Scientist: The target is an ester cyclase from Actinomycetes.

Target sequence: MSSDLRRRLGTAWEAAWNRGDTDALDRLLAPGYTRHGRTEQTRDDLKAGIRACREGMPDLRTVIDDYVADGDRLAVRWHSSGTHTGFLLGTPATGRRLTVSGATFSRVEDGTIAEEWVTWDPRQMLHALGVIPLDSGFEHLGGKAVTA

Starting minibinder: MRVYEVRVSRRLFEPLKRAFERRLRKEGINLRVILLEPRPVSEEDVRRVREILRGTNLMMFFDILVELAEEEPGDSITLRIEVED

Here is the predicted structure of the unmutated complex.
Amino acid sequence: MSSDLRRRLGTAWEAAWNRGDTDALDRLLAPGYTRHGRTEQTRDDLKAGIRACREGMPDLRTVIDDYVADGDRLAVRWHSSGTHTGFLLGTPATGRRLTVSGATFSRVEDGTIAEEWVTWDPRQMLHALGVIPLDSGFEHLGGKAVTA
Amino acid sequence: MRVYEVRVSRRLFEPLKRAFERRLRKEGINLRVILLEPRPVSEEDVRRVREILRGTNLMMFFDILVELAEEEPGDSITLRIEVED
Repeated sequence: MSSDLRRRLGTAWEAAWNRGDTDALDRLLAPGYTRHGRTEQTRDDLKAGIRACREGMPDLRTVIDDYVADGDRLAVRWHSSGTHTGFLLGTPATGRRLTVSGATFSRVEDGTIAEEWVTWDPRQMLHALGVIPLDSGFEHLGGKAVTA
Repeated sequence: MRVYEVRVSRRLFEPLKRAFERRLRKEGINLRVILLEPRPVSEEDVRRVREILRGTNLMMFFDILVELAEEEPGDSITLRIEVED
């Protein structure tokens, strides 16, 4: 069960994030899917966000670094990288390399993902773009985006 | 005309205001942004502005602007957003 979901997650994420086939998420995410962050996002909102990221970074690659499952819960540690060659985050192309990492916690219902909680730090991306100094809200010098 | 007020990160938004406005025009969204000193705003206005931006490249940027303002209230500005019907 969890190995099948892991395979389906990897396939859907590769298709959507890395190739732009956002409709591949329909096989992974429930129609009533909710993604929690600053605001609640629908499945369609997530697809639009992926398309926006790919507009800004056509070479975007999202990589699953780790996967943990227990019952109807799963957690994925990931990182995304790309080159900022289009419009993204309110800025025209900068040519800069962006890398951000994060984690996604998911609740499974009836074999699909019904709900997710996503954690990532937008300051890492904004600093890499040169829009803000990374020391805004960070207390550690190691907050630089050194993997770009 | 509809009017909303939202609080956003000052240091992120101010240098990007012109790029934000240019992108709104590209998306065909008729709205004007006026910068005001910080003042209380409603969650309903944030939801309404987010709905206007739904499906565009600006939605994620807007969400980040709002999130950072809440994390650093001393570095915020209030946007008066005027929307043409």

All structures and binding effects here are computed predictions, not measurements.

What does L16K/F61L/E67V/L68I do to the binder?

Colleague: It is computed to be neutral, so the start remains the working design. In a binder loop, K16 keeps leucine's contact with target G90, reaches V131, and hydrogen-bonds to T91 and the L89 backbone. On binder helix 4, L61 loses target G90, while V67 and I68 still meet target R38 and R123. Gains and losses may cancel.

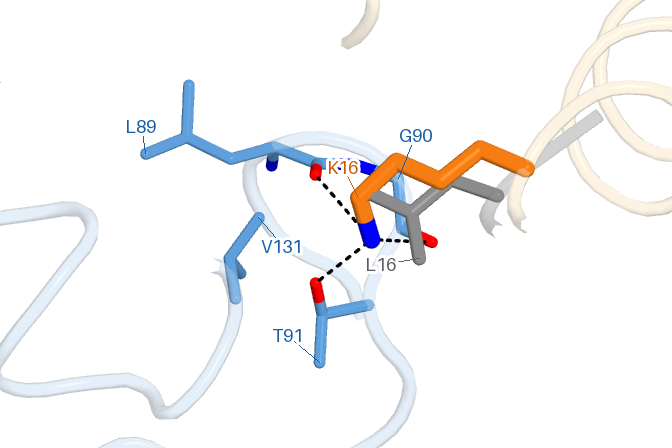
Binder L16K with target L89, G90, T91 and V131, showing the old side chain in gray, the new in orange and the target residues in blue. Throughout, dashed lines are the polar contacts of just the one model drawn; some don't hold up in repeat predictions, and the text doesn't count them.

Scientist: What about L16R alone?

Colleague: This replacement is computed to be strongly favorable and enters the working design. Where leucine met only target G90, arginine also lies against V131 and hydrogen-bonds to T91. A long chain with a polar tip seems to suit these partly nonpolar, partly polar loops. Lysine made similar contacts, so its companion replacements may have masked a benefit.

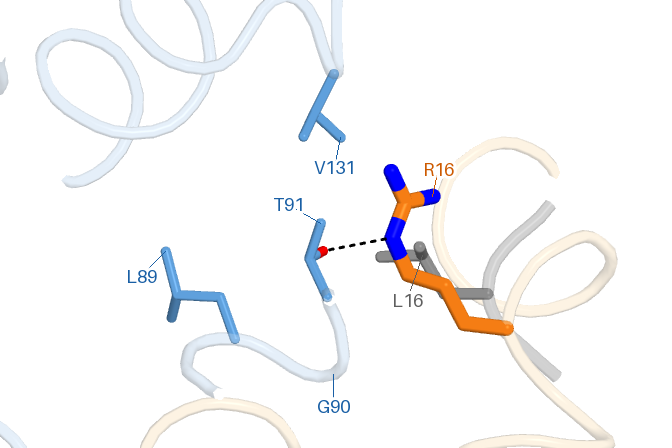
Binder L16R with target L89, G90, T91 and V131.

Scientist: And V3I, in strand 1?

Colleague: The computed effect is negligible, and valine stays. Neither side chain makes lasting contact with the target.

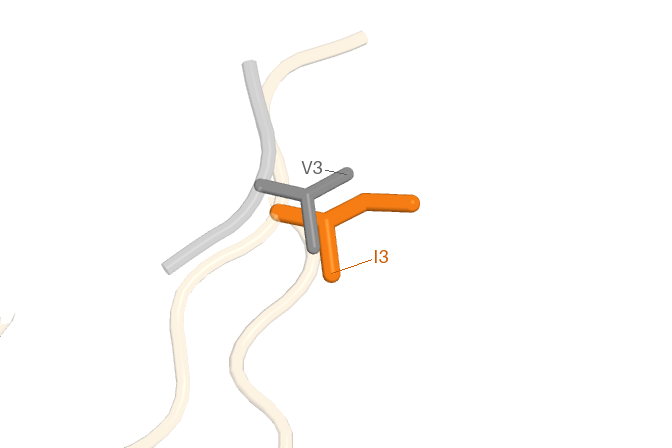
Binder V3I, with no target residue close enough to draw.

Scientist: How does S9L/L24A/I52L/M59Q fare?

Colleague: The step is computed to be favorable, and all four are carried forward. Binder positions 9, 24 and 52 have no stable target contact before or after, and Q59 on helix 4 only grazes target Q41. Elsewhere, binder R54 gains packing against target D45, and binder E72 regains a salt bridge to target R123. The benefit may be indirect, and no single replacement can be credited.

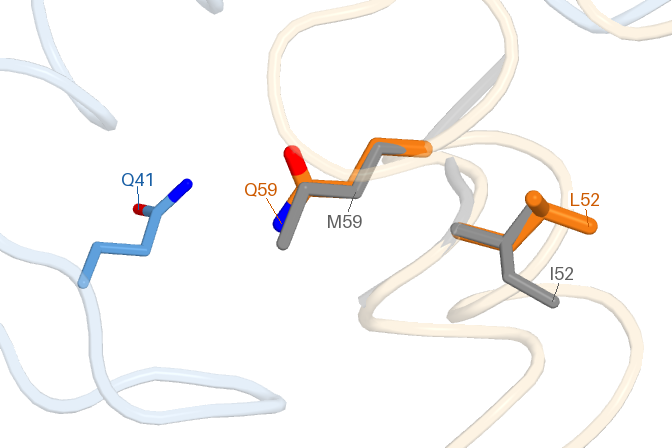
Binder M59Q and I52L with target Q41.

Scientist: What happens with R16A/R54S/N57P/F61E?

Colleague: That set is computed to be strongly unfavorable and is dropped. The binder cannot be placed reliably, so its new contacts are unknown. It gives up the side chains that bonded to target T91, D45 and E55, and puts a charge where binder F61 rested against target L89. Any of these could contribute.

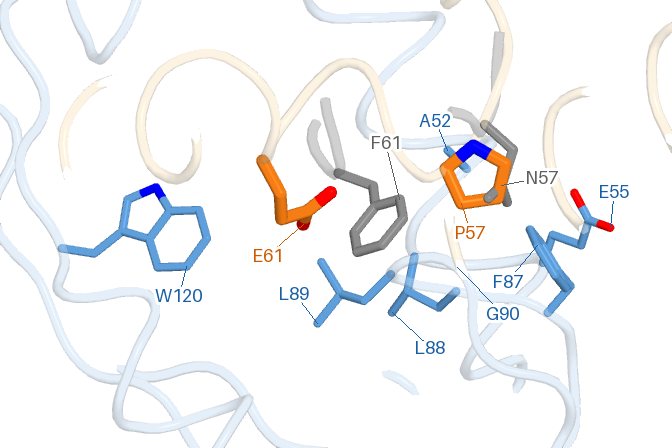
Binder N57P and F61E laid onto the earlier pose, with target A52, E55, F87, L89 and G90.

Scientist: And R11F/R16S/R23I/L58H?

Colleague: Computed to be strongly unfavorable, it is also discarded. Binder S16 and I23 disengage, losing the hydrogen bond to target T91 and the salt bridge to target E55. Binder position 11 stays marginal, and H58 still meets target F87. The binder shifts, bringing its P15 and R18 onto the target but pulling its N57 off F87. The new contacts apparently cannot make up for the old.

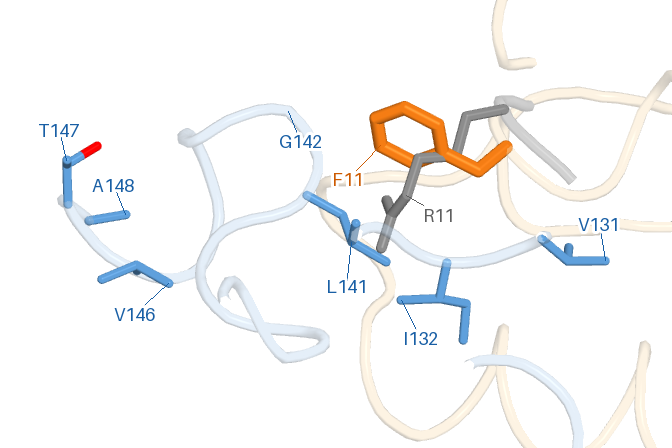
Binder R11F with target residues including V131 and I132.

Scientist: What does F61W do on helix 4?

Colleague: It is computed to be neutral, so phenylalanine stays. Tryptophan keeps target L89 and G90 and reaches L126, but binder R16 loses its contact with G90. The larger ring seems to fit without a net gain.

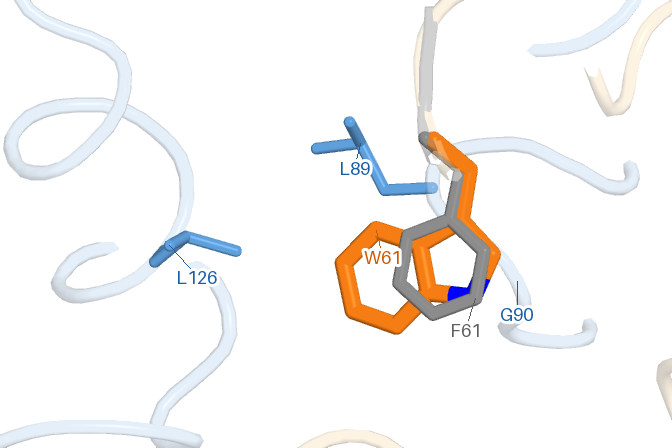
Binder F61W with target L89, G90 and L126.

Scientist: How about R23H/N57G/F61L/L68F?

Colleague: The working design stays, because this step is computed to be strongly unfavorable. Binder H23 still touches target F87 but loses the salt bridge to E55. Binder G57 merely brushes target A52, without asparagine's hydrogen bonds to E55 and the F87 backbone. Binder F68 sits more fully against target R123 and L126, but binder L61, E67 and E72 lose their links to target G90, R38 and R123, respectively. The losses around E55 are a plausible cause, though not isolated here.

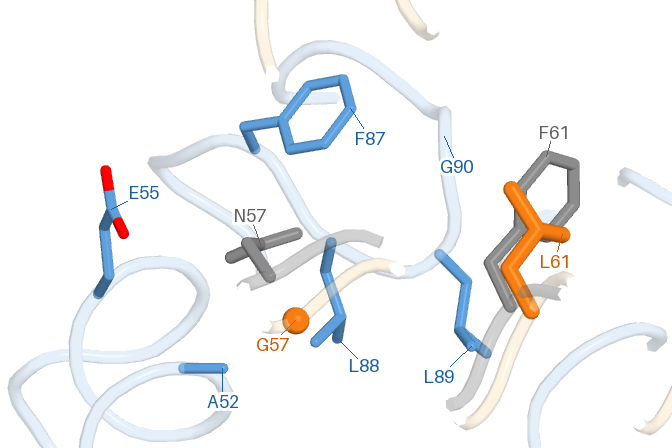
Binder N57G and F61L with target A52, E55, F87, L88, L89 and G90.

Scientist: What comes of R23L/R50T/N57W/Q59T?

Colleague: It too is computed to be strongly unfavorable and is set aside. No dependable binding arrangement emerges. Leucine and tryptophan probably cannot reproduce the polar contacts around target E55, and threonine may be too short to reach target T39 as binder R50 did.

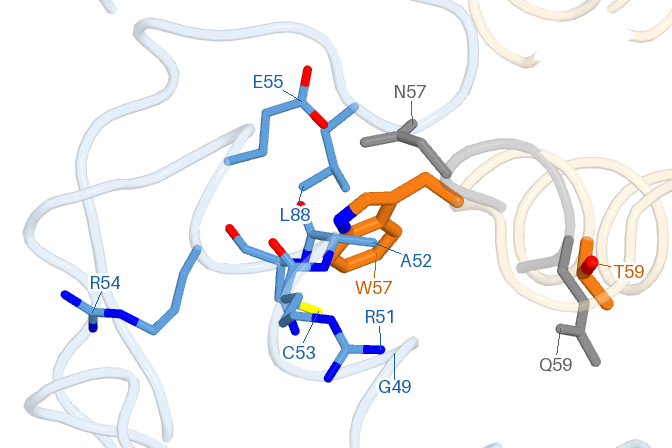
Binder N57W and Q59T laid onto the earlier pose, with target A52, C53, E55 and L88.

Scientist: And R54M, in the loop after helix 3?

Colleague: This replacement is computed to be unfavorable, so arginine remains. Methionine still lies against D45 on a target helix but cannot form the salt bridge. Since the packing survives, the charge is probably what matters.

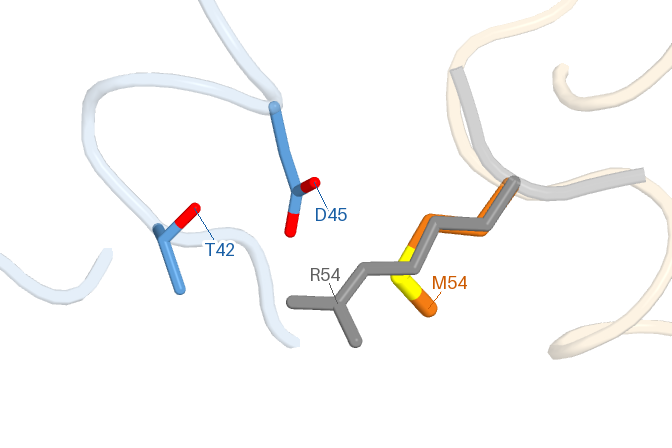
Binder R54M with target T42 and D45.

Scientist: What about A19L/R23G/M60Y/E72Q?

Colleague: Together they are computed to be strongly unfavorable, and none is kept. The binder's placement becomes uncertain. In the working design, M60 nestles among target L88, L89 and W120, where a rigid tyrosine might fit poorly. The step also removes the charges that paired with target E55 and R123, so the cause cannot be narrowed down.

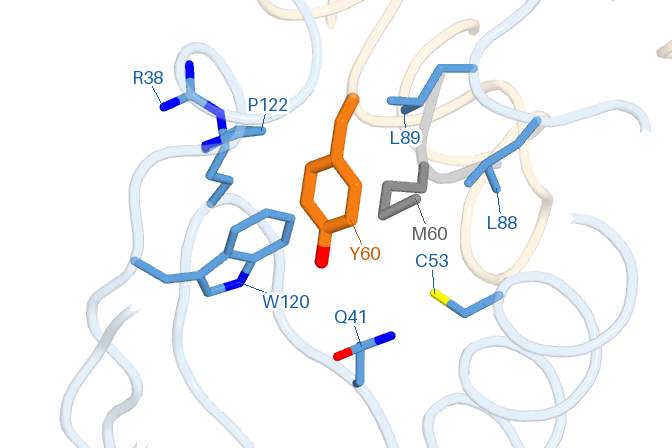
Binder M60Y with target residues including L88, L89 and W120.

Scientist: How does F61N fare?

Colleague: It is computed to be unfavorable, and F61 stays. Asparagine touches target L89 and hydrogen-bonds to its backbone, but loses G90. Binder R16, R54 and D63 also lose packing against target G90, D45 and R38, respectively. With tryptophan tolerated, and leucine tolerated in the first combination, nonpolar bulk seems more useful here than an added hydrogen bond.

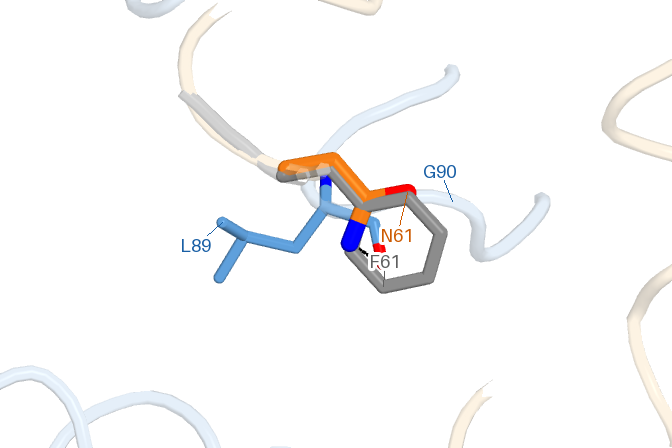
Binder F61N with target L89 and G90.

Scientist: And E67Q, further along helix 4?

Colleague: The computed outcome is essentially unchanged, so glutamate is retained. Glutamine still rests against target R38 and exchanges the salt bridge for a hydrogen bond, which appears to be an adequate substitute.

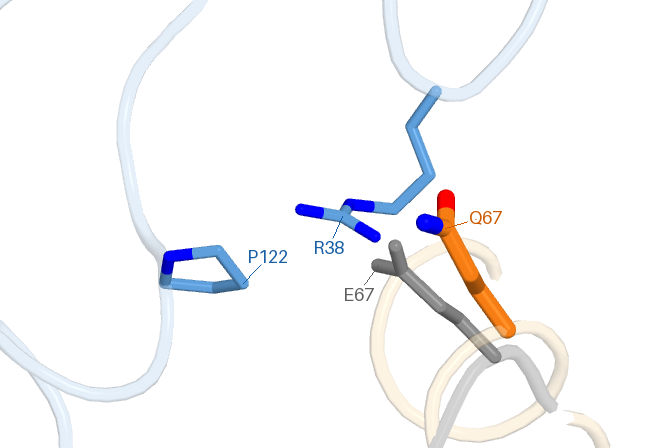
Binder E67Q with target R38 and P122.

Scientist: What does R23L, on helix 2, do alone?

Colleague: Even alone it is computed to be strongly unfavorable, and it is dropped. Arginine paired with target E55 and lay against F87, whereas with leucine no trustworthy complex is predicted. This suggests that losing binder R23 could account for much of the harm in the earlier combinations that replaced it.

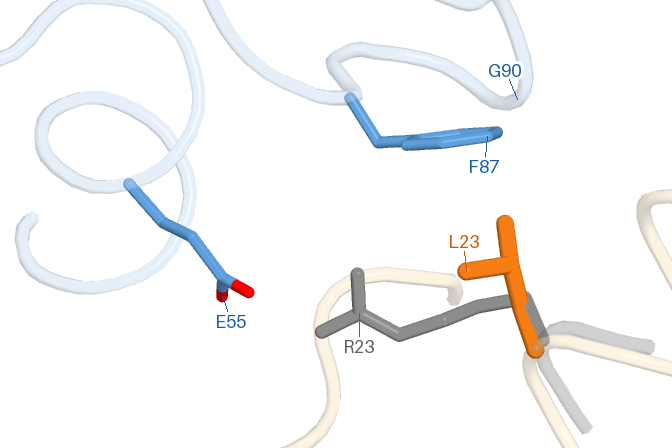
Binder R23L with target E55, F87 and G90.

Scientist: And R23N?

Colleague: Asparagine is likewise computed to be strongly unfavorable, so R23 stays. Contact with target F87 survives, but the salt bridge to E55 goes, and binder N57 loses its hold on target A52 and the F87 backbone. Polarity alone seems insufficient. A need for arginine's reach and charge fits every replacement tried here.

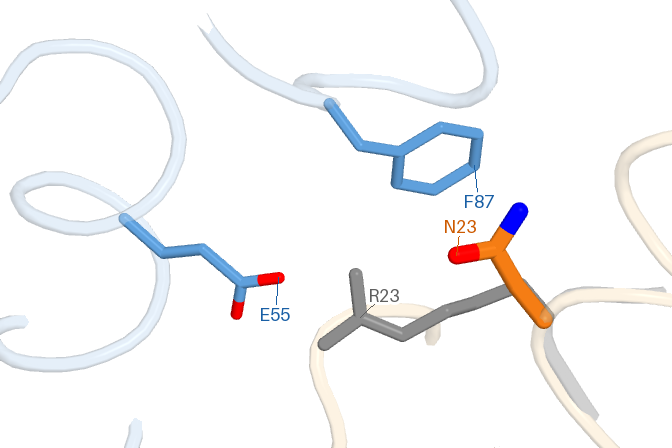
Binder R23N with target E55 and F87.

Scientist: What happens with R16N/N57M/M60T/E72D?

Colleague: This step is computed to be strongly unfavorable and leaves the working design unchanged. The modelled complex is too uncertain to read. Shorter side chains at binder positions 16, 60 and 72 may fail to reach their partners, and M57 lacks asparagine's hydrogen-bonding amide, but these effects cannot be separated.

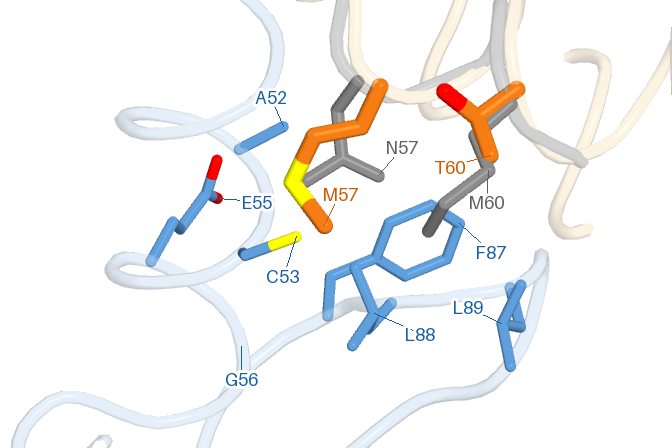
Binder N57M and M60T laid onto the earlier pose, with target A52, E55, F87, L88 and L89.

Scientist: Which design is best overall?

Colleague: The one carrying S9L/L16R/L24A/I52L/M59Q. It is computed to be far more favorable than the start, and its interface is predicted with confidence.

Final sequence: MRVYEVRVLRRLFEPRKRAFERRARKEGINLRVILLEPRPVSEEDVRRVRELLRGTNLQMFFDILVELAEEEPGDSITLRIEVED

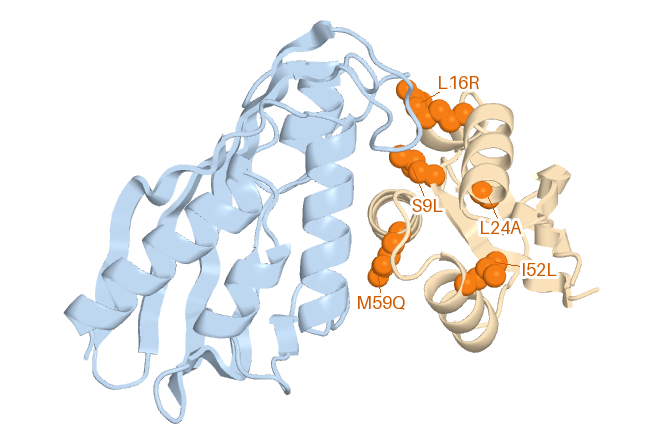
The whole final complex, with the target pale blue, the binder pale orange and the side chains that differ from the start as orange spheres.

Scientist: What does this target want from a binder?

Colleague: The predictions favor arginine at three binder positions, each supported by single replacements: R23 against target E55 and F87, R16 against target G90, T91 and V131, and R54 against target D45. They also favor a bulky nonpolar side chain at binder position 61, over target L89 and G90. Binder position 67 accepts glutamate or glutamine opposite target R38.

Other features of the modelled interface are not tested singly. Binder N57 hydrogen-bonds to target E55 and the F87 backbone, and every combination replacing it fares much worse. Binder L12, L58, M60 and I64 cover nonpolar target residues, while binder E71 and E72 pair with target R123.

The predictions argue most against replacing binder R23, and also against removing the charge at 54 or making 61 small and polar. Keeping a side chain in contact does not appear to be enough when its chemistry no longer matches the target's.